Substitutions in a minibinder against a Bosea DUF768 protein

The target is a DUF768 domain-containing protein from an unclassified Bosea.

Target sequence: MSERGVAFVERWIAENISSEDFLEQGVDARFDIFTRSALAAARQSGIPEGEILEEFPDLSSRMAEAVQGAADNELRRQVENDD

Starting binder: SKEIEELLNIMQNIVNIVNDRVSSNPILDDKEFKDLLRKVLAFLDTKQALLKVAKEQGIDVYKDKRLLKLSPEIIILYFKIKKKYKESKAKQ

Folding the sequences together gives this model.
Amino acid sequence: MSERGVAFVERWIAENISSEDFLEQGVDARFDIFTRSALAAARQSGIPEGEILEEFPDLSSRMAEAVQGAADNELRRQVENDD
Amino acid sequence: SKEIEELLNIMQNIVNIVNDRVSSNPILDDKEFKDLLRKVLAFLDTKQALLKVAKEQGIDVYKDKRLLKLSPEIIILYFKIKKKYKESKAKQ
């Protein structure tokens, strides 16, 4: 029940994950990097890692969802423009 | 889930078909280009259905290695399609 933890993570995702991250550069490793970066930024803002992980037990899965969602939207846009 | 397995198999089949057609054809004419683009869209539509079914079933498919592998593969194939088509147009 950490509303600030959820808000922090969702803002971090919005600010740090873009459609340009749709490239195939070690996608699994990038999710772990995003997870570590978000947790580090949260610690710097005074939000302990445990508080975030209580709300996001698999934060890397949430990062995968964010990255692939952005990539899917951009891919669809590009394919539809190429038609 | 049987539905999730079926949708993942469809996505894999689309990747296999696109990969085979792009790799086998040194020249992509307008018809083949459009057909391949329609398959990329079919992949995305199938993925959208998969995500909806998984959400309804409470399953986190972003833990599934097959989804994590297939999604980058179709992006790579899309750019191969575009590159090969551009090269084909330059020869005409």

All structures and binding changes here are computed predictions, not measurements.

Mutant 1 is L41R+K47E+D60V. Binder Leu41 rests on target Val79, Lys47 bonds with target Gln68 and Asp72, and Asp60 hydrogen-bonds to target Ser61 near the like-charged Asp58. Do these substitutions disrupt association with the target?

Result: Yes, predicted association is severely disrupted, and the starting design remains the incumbent, the best so far. No reliable pose emerges. Glutamate facing target Asp72 may be repelled, but no substitution is tested alone.

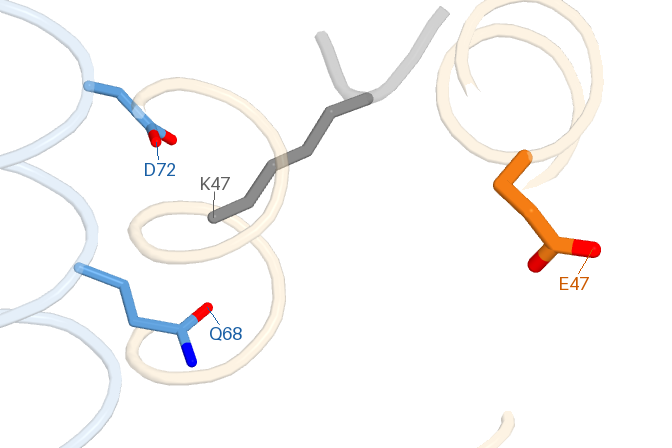
K47E laid onto the starting pose, with the old side chain gray, the new one orange and target Gln68 and Asp72 blue. These views use one predicted model apiece and draw its polar contacts as dashes; the description keeps to bonds found in a majority of the models.

Mutant 2 is L37V+Y62L+L68A. Binder Leu37 touches target Val79 and Asp82, Tyr62 lies along target Ala64, Glu65 and Gln68, and Leu68 meets target Phe31. Is the combination helpful, harmful or neutral?

Result: Very harmful to predicted binding. Val37 adds target Asp83, but Leu62 keeps only Glu65 and Ala68 has no stable partner. The smaller side chains at 62 and 68 probably leave that end of the interface underpacked.

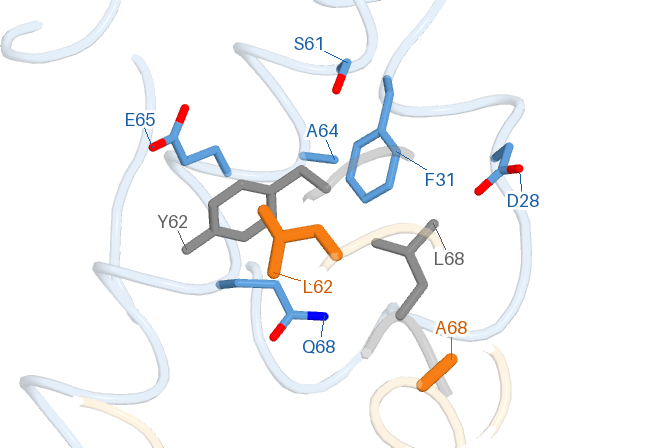
Y62L and L68A with target Asp28, Phe31, Ser61, Ala64, Glu65 and Gln68.

Mutant 3 is P72Q. Pro72, in the binder's third helix, sits against target Val27. How should this mutant rank against the incumbent?

Result: Far below it in predicted binding. The binder cannot be placed with confidence, so contacts offer no explanation.

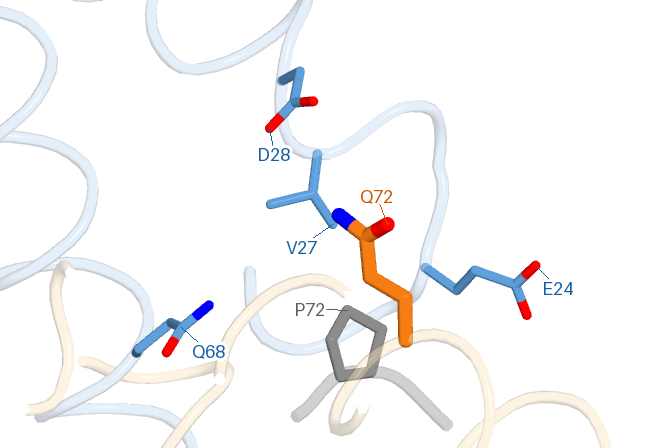
P72Q laid onto the starting pose, with target Glu24, Val27, Asp28 and Gln68.

Mutant 4 is D20E+Y62F+P72Q. Binder Asp20, in the first helix, has no stable target contact, loop residue Tyr62 covers target Ala64, Glu65 and Gln68, and Pro72 meets target Val27. Does this set disrupt association?

Result: No, predicted association is promoted, and all three substitutions pass into the new incumbent. Phe62 keeps Ala64 and Glu65, and its backbone hydrogen-bonds to Gln68. Gln72 still touches Val27, and Glu20 remains uninvolved. Target Gln68 gains packing from binder Leu68 but loses its bond to binder Ser71. Since P72Q alone is damaging, its effect seems to depend on its companions, and none can take sole credit.

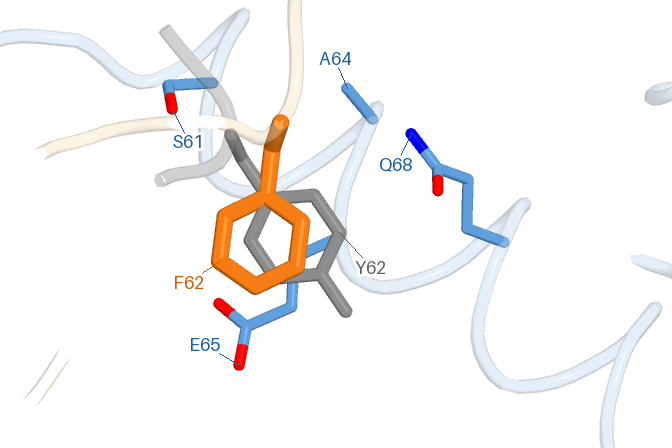
Y62F with target Ser61, Ala64, Glu65 and Gln68.

Mutant 5 is L68I. Leu68, in the binder's third helix, nestles against target Phe31 and Gln68. Does the substitution help, hurt or make no difference?

Result: It hurts predicted binding badly, leaving no dependable pose. Isoleucine is just as large but branches nearer the backbone, so shape may matter here as well as hydrophobicity.

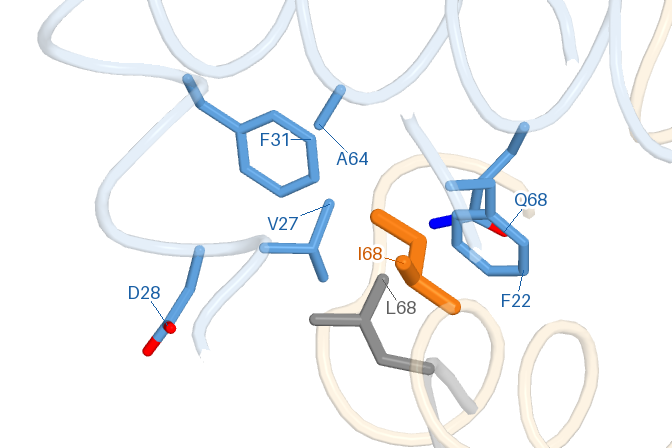
L68I laid onto the incumbent's pose, with target Phe22, Val27, Asp28, Phe31, Ala64 and Gln68.

Mutant 6 is K63R. Binder loop residue Lys63 touches target Phe31 and Ser61 and forms a salt bridge with Asp58. Where does this mutant rank against the incumbent?

Result: Far below, by prediction, with its placement uncertain. The charge is unchanged, so arginine's broader tip may fit poorly where lysine's slim chain lies.

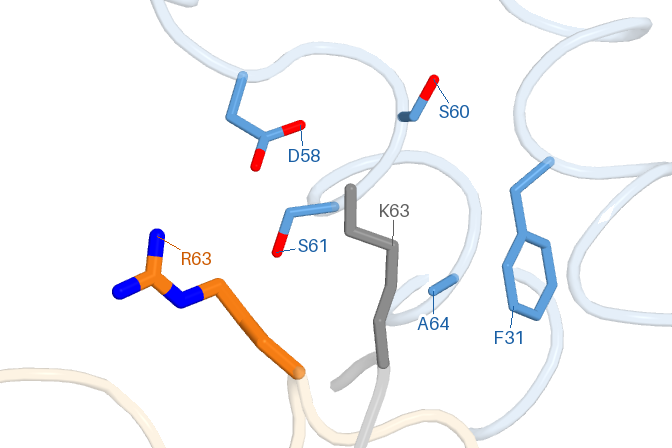
K63R laid onto the incumbent's pose, with target Phe31, Asp58, Ser60, Ser61 and Ala64.

Mutant 7 is I75F+F79V+K82N, all in the binder's third helix. Ile75 contacts target Phe22 and Leu23, Phe79 grazes target Leu23 and Gln78, and Lys82 pairs with target Asp82. Is association disrupted?

Result: No, predicted association is about the same, and the incumbent stays. Phe75 spreads over target Ser19, Leu23, Ala71 and Leu75, while Val79 loses contact and Asn82 only brushes Asp82. Broader packing may offset the lost salt bridge.

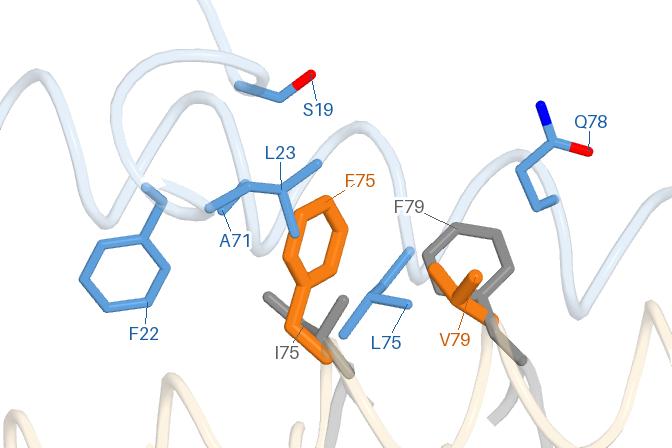
I75F and F79V with target Ser19, Phe22, Leu23, Ala71, Leu75 and Gln78.

Mutant 8 is V18L+L67F+Y78F. Binder Val18 has no lasting target contact, and Leu67 skims target Gln68. Binder Tyr78 lies on target Leu75, Gln78 and Val79, hydrogen-bonding to Asp82 and the Gln78 backbone. Is this set helpful, harmful or neutral?

Result: Strongly harmful in the prediction. Leu18 and Phe67 add no real contact, and Phe78 keeps its packing but loses the hydrogen bonds. Binder Leu68 also leaves target Phe31 and Gln68. The missing hydroxyl is a plausible cause, although the disturbance around Leu68 could matter too.

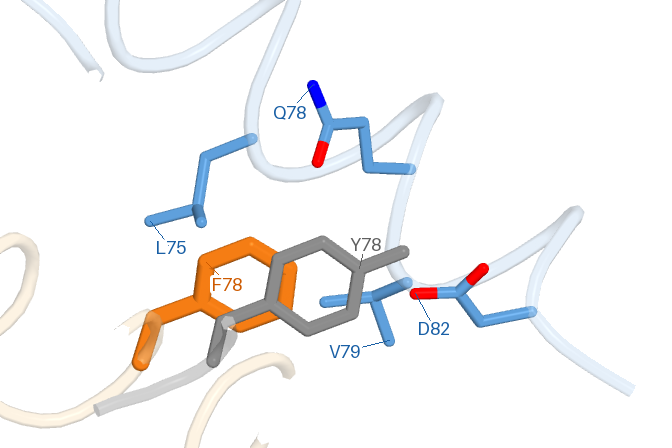
Y78F with target Leu75, Gln78, Val79 and Asp82.

Mutant 9 is L41V. Leu41, in the binder's second helix, leans on target Val79. How should it rank against the incumbent?

Result: Far below in modelled binding, without a trustworthy pose. Valine is shorter and less favorable in a helix, and either property could weaken this hydrophobic contact.

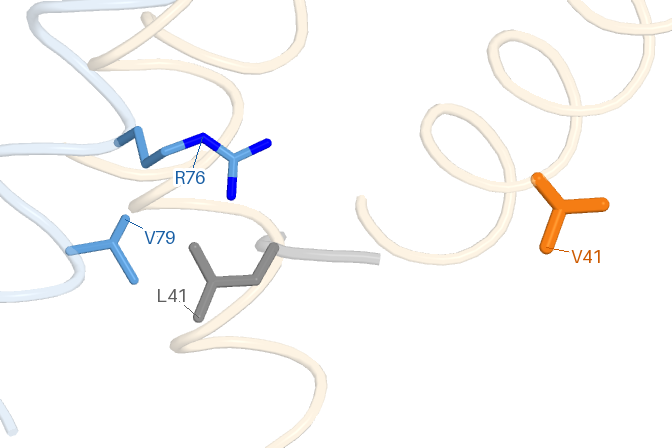
L41V laid onto the incumbent's pose, with target Arg76 and Val79.

Mutant 10 is K34R. Lys34, in the binder's second helix, only just reaches the target's terminal Asp83. Does the substitution disrupt association?

Result: Yes, predicted association is greatly disrupted, and no clear binding arrangement emerges. So faint an original contact does not explain the loss.

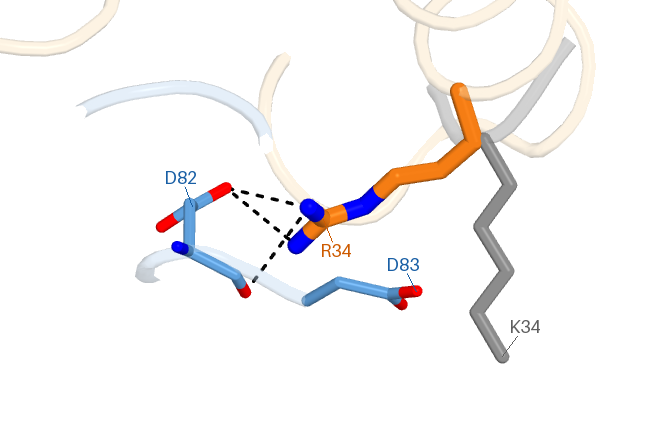
K34R with target Asp82 and Asp83.

Mutant 11 is I75F alone. Binder Ile75 sits against target Phe22 and Leu23. Does this help, hurt or change nothing?

Result: It sharply hurts predicted binding, and the pose is unresolved. The same ring is tolerated alongside F79V+K82N, which suggests that it needs room made elsewhere, perhaps by a smaller residue one helical turn away at binder position 79.

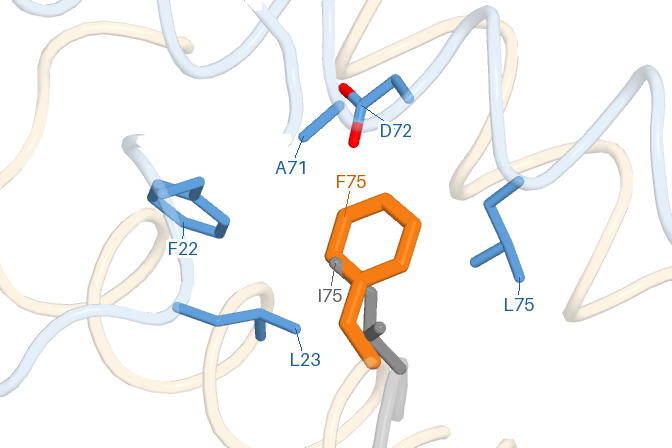
I75F laid onto the incumbent's pose, with target Phe22, Leu23, Ala71, Asp72 and Leu75.

Mutant 12 is D45E. Asp45, in the binder's second helix, forms a salt bridge with target Arg76. Does it rank above, below or level with the incumbent?

Result: Far below in predicted binding, with no reliable placement. Glutamate keeps the charge, so its extra length may spoil the geometry of the pair.

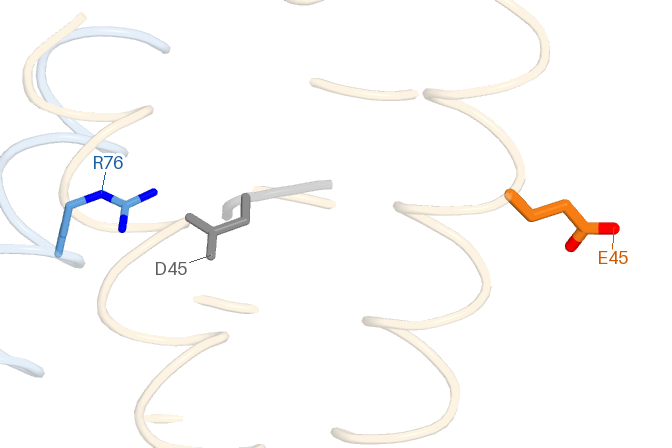
D45E laid onto the incumbent's pose, with target Arg76.

Mutant 13 is K47I+F62L+Y78H. Binder Lys47 bonds with target Gln68 and Asp72, Phe62 covers target Ala64 and Glu65, and Tyr78 engages target Leu75, Gln78, Val79 and Asp82. Do these substitutions disrupt association?

Result: Yes, modelled association is heavily disrupted. Ile47 touches Asp72 without lysine's polar bonds, and Leu62 loses Ala64 and the backbone bond to Gln68. His78 retains packing and hydrogen bonding, though binder Lys82 loses its salt bridge. The combined loss of polar links is a likely reason.

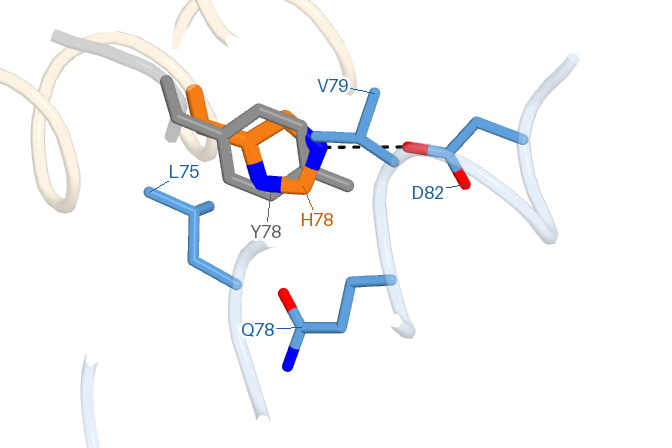
Y78H with target Leu75, Gln78, Val79 and Asp82.

Mutant 14 is K34L+F62V+Q72E. Binder Lys34 grazes target Asp83, Phe62 engages target Ala64, Glu65 and Gln68, and Gln72 touches target Val27. Is the set helpful, harmful or neutral?

Result: Very harmful to computed binding. The binder shifts, none of the new residues holds a contact, and binder Leu68 loses target Phe31. Valine may be too small to replace the ring, and Glu72 may be repelled by this acidic target.

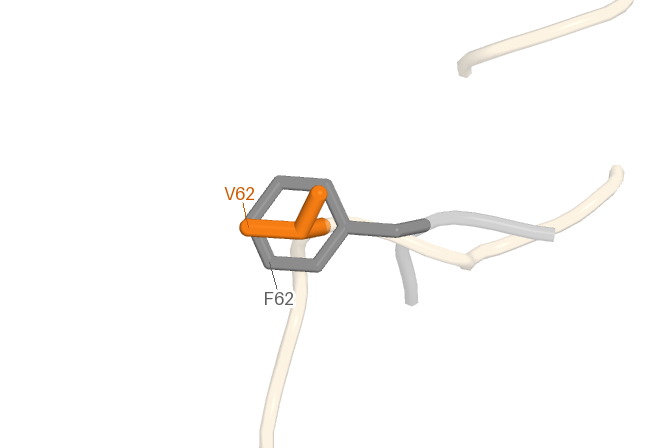
F62V with the old binder laid onto the new pose and no target residue close enough to draw.

Mutant 15 is K34N+S71I+F79L. Binder Ser71 meets target Phe22, while Lys34 lightly touches target Asp83 and Phe79 skims target Leu23 and Gln78. How should it rank against the incumbent?

Result: Roughly level in predicted binding, so it is not carried forward. Ile71 contacts target Phe22 and Gln68, Asn34 stays marginal, and Leu79 has no stable partner. The added packing may balance the loss of binder Lys82's salt bridge.

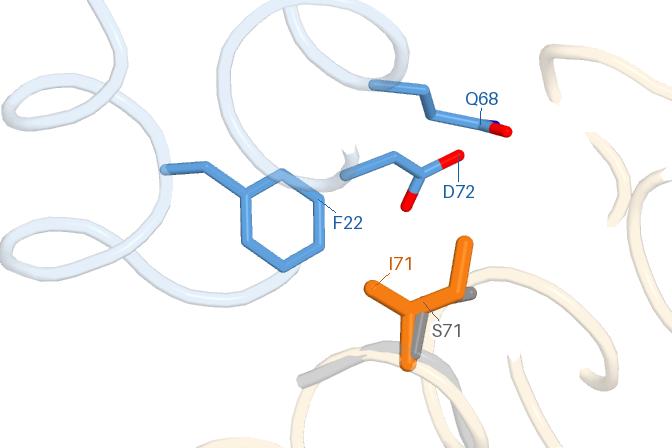
S71I with target Phe22, Gln68 and Asp72.

Mutant 16 is F79Y. Binder Phe79 lies at the interface edge, brushing target Leu23 and Gln78. Does the substitution disrupt association?

Result: Yes, predicted association is severely disrupted. There is no convincing pose, and the old contacts do not explain why an added hydroxyl costs so much.

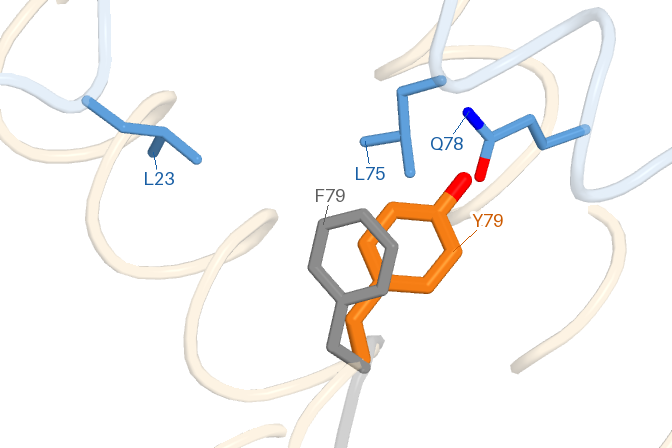
F79Y laid onto the incumbent's pose, with target Leu23, Leu75 and Gln78.

Mutant 17 is F79K, replacing the same binder ring beside target Leu23 and Gln78. Does it help, hurt or make no difference?

Result: It helps predicted binding, and this mutant becomes the incumbent. Lys79 merely grazes Leu23, so direct contacts do not account for the gain. A flexible, positive side chain may suit an exposed edge near an acidic target better than an aromatic ring does.

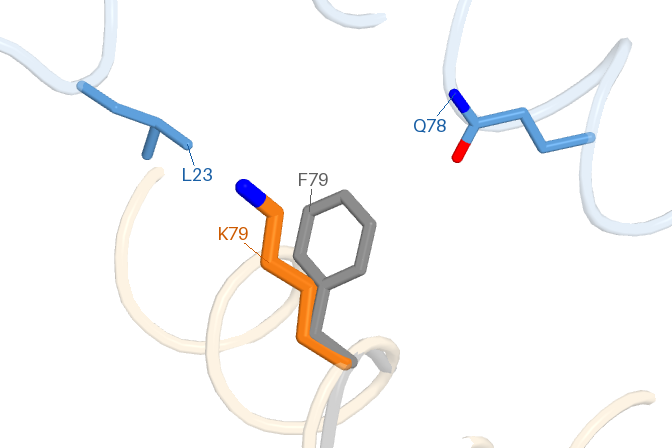
F79K with target Leu23 and Gln78.

Mutant 18 is F62I+L67M+K79Q. Binder Phe62 rests on target Ala64 and Glu65 and bonds through its backbone to Gln68, while Leu67 and Lys79 skim target Gln68 and Leu23, respectively. Where does it rank against the incumbent?

Result: Far below in predicted binding, with the pose undetermined. Losing the ring at 62 fits the earlier pattern, but the other substitutions may contribute.

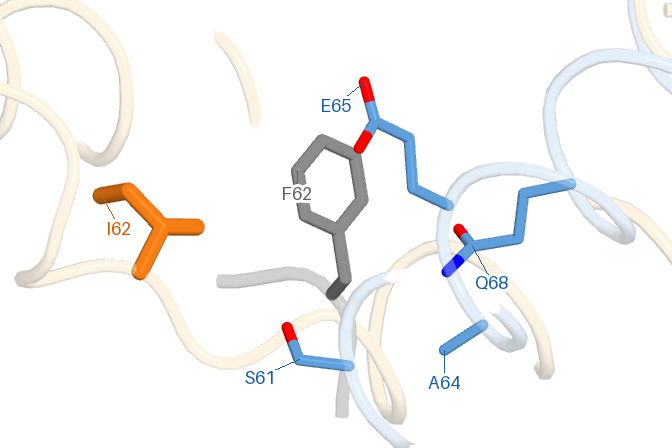
F62I laid onto the incumbent's pose, with target Ser61, Ala64, Glu65 and Gln68.

The best design overall is mutant 17, which carries D20E+Y62F+P72Q+F79K. Its predicted binding is far better than that of the starting design, and its interface is modelled with confidence.

Final binder: SKEIEELLNIMQNIVNIVNERVSSNPILDDKEFKDLLRKVLAFLDTKQALLKVAKEQGIDVFKDKRLLKLSQEIIILYKKIKKKYKESKAKQ

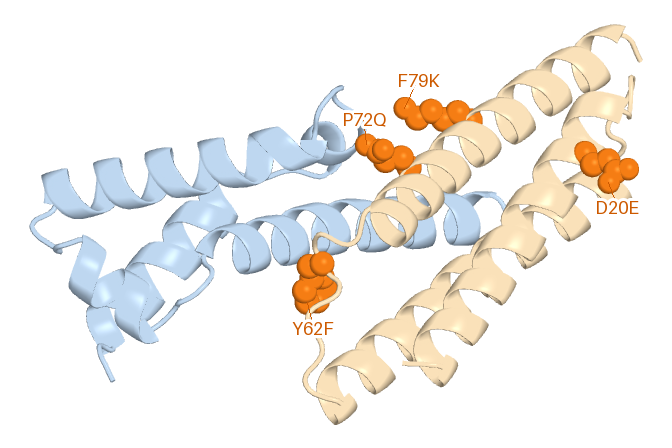
The final complex, with the target pale blue, the binder pale orange and the side chains of D20E+Y62F+P72Q+F79K as orange spheres.

The predictions favor a binder that covers the target's Leu75 and Val79 with hydrophobic side chains and matches the charges around them. Binder Leu37, Val40, Leu41 and Leu44 supply the packing, joined by Tyr78, whose hydroxyl allows hydrogen bonding as well. Binder Asp45 pairs with target Arg76, and binder Lys47, Lys63, Lys65 and Lys82 pair with target Asp72, Asp58, Asp28 and Asp82, respectively. The Lys82 bridge appears dispensable in some combinations.

At the other end, the predictions favor an aromatic ring at binder position 62, over target Ala64 and Glu65. Every mutant lacking it fares far worse, though each carries other substitutions. Binder Leu68 and Ile75 suit the hydrophobic patch of target Phe22, Leu23 and Phe31, where Gln72 hydrogen-bonds to the Phe22 backbone in the final model. At peripheral binder position 79, lysine is preferred to phenylalanine or tyrosine.

The predictions argue against treating similar side chains as interchangeable, since L41V, D45E, K63R, L68I and even the outlying K34R are each very costly alone. They also discourage using P72Q or I75F in isolation, as both are tolerated only alongside other substitutions.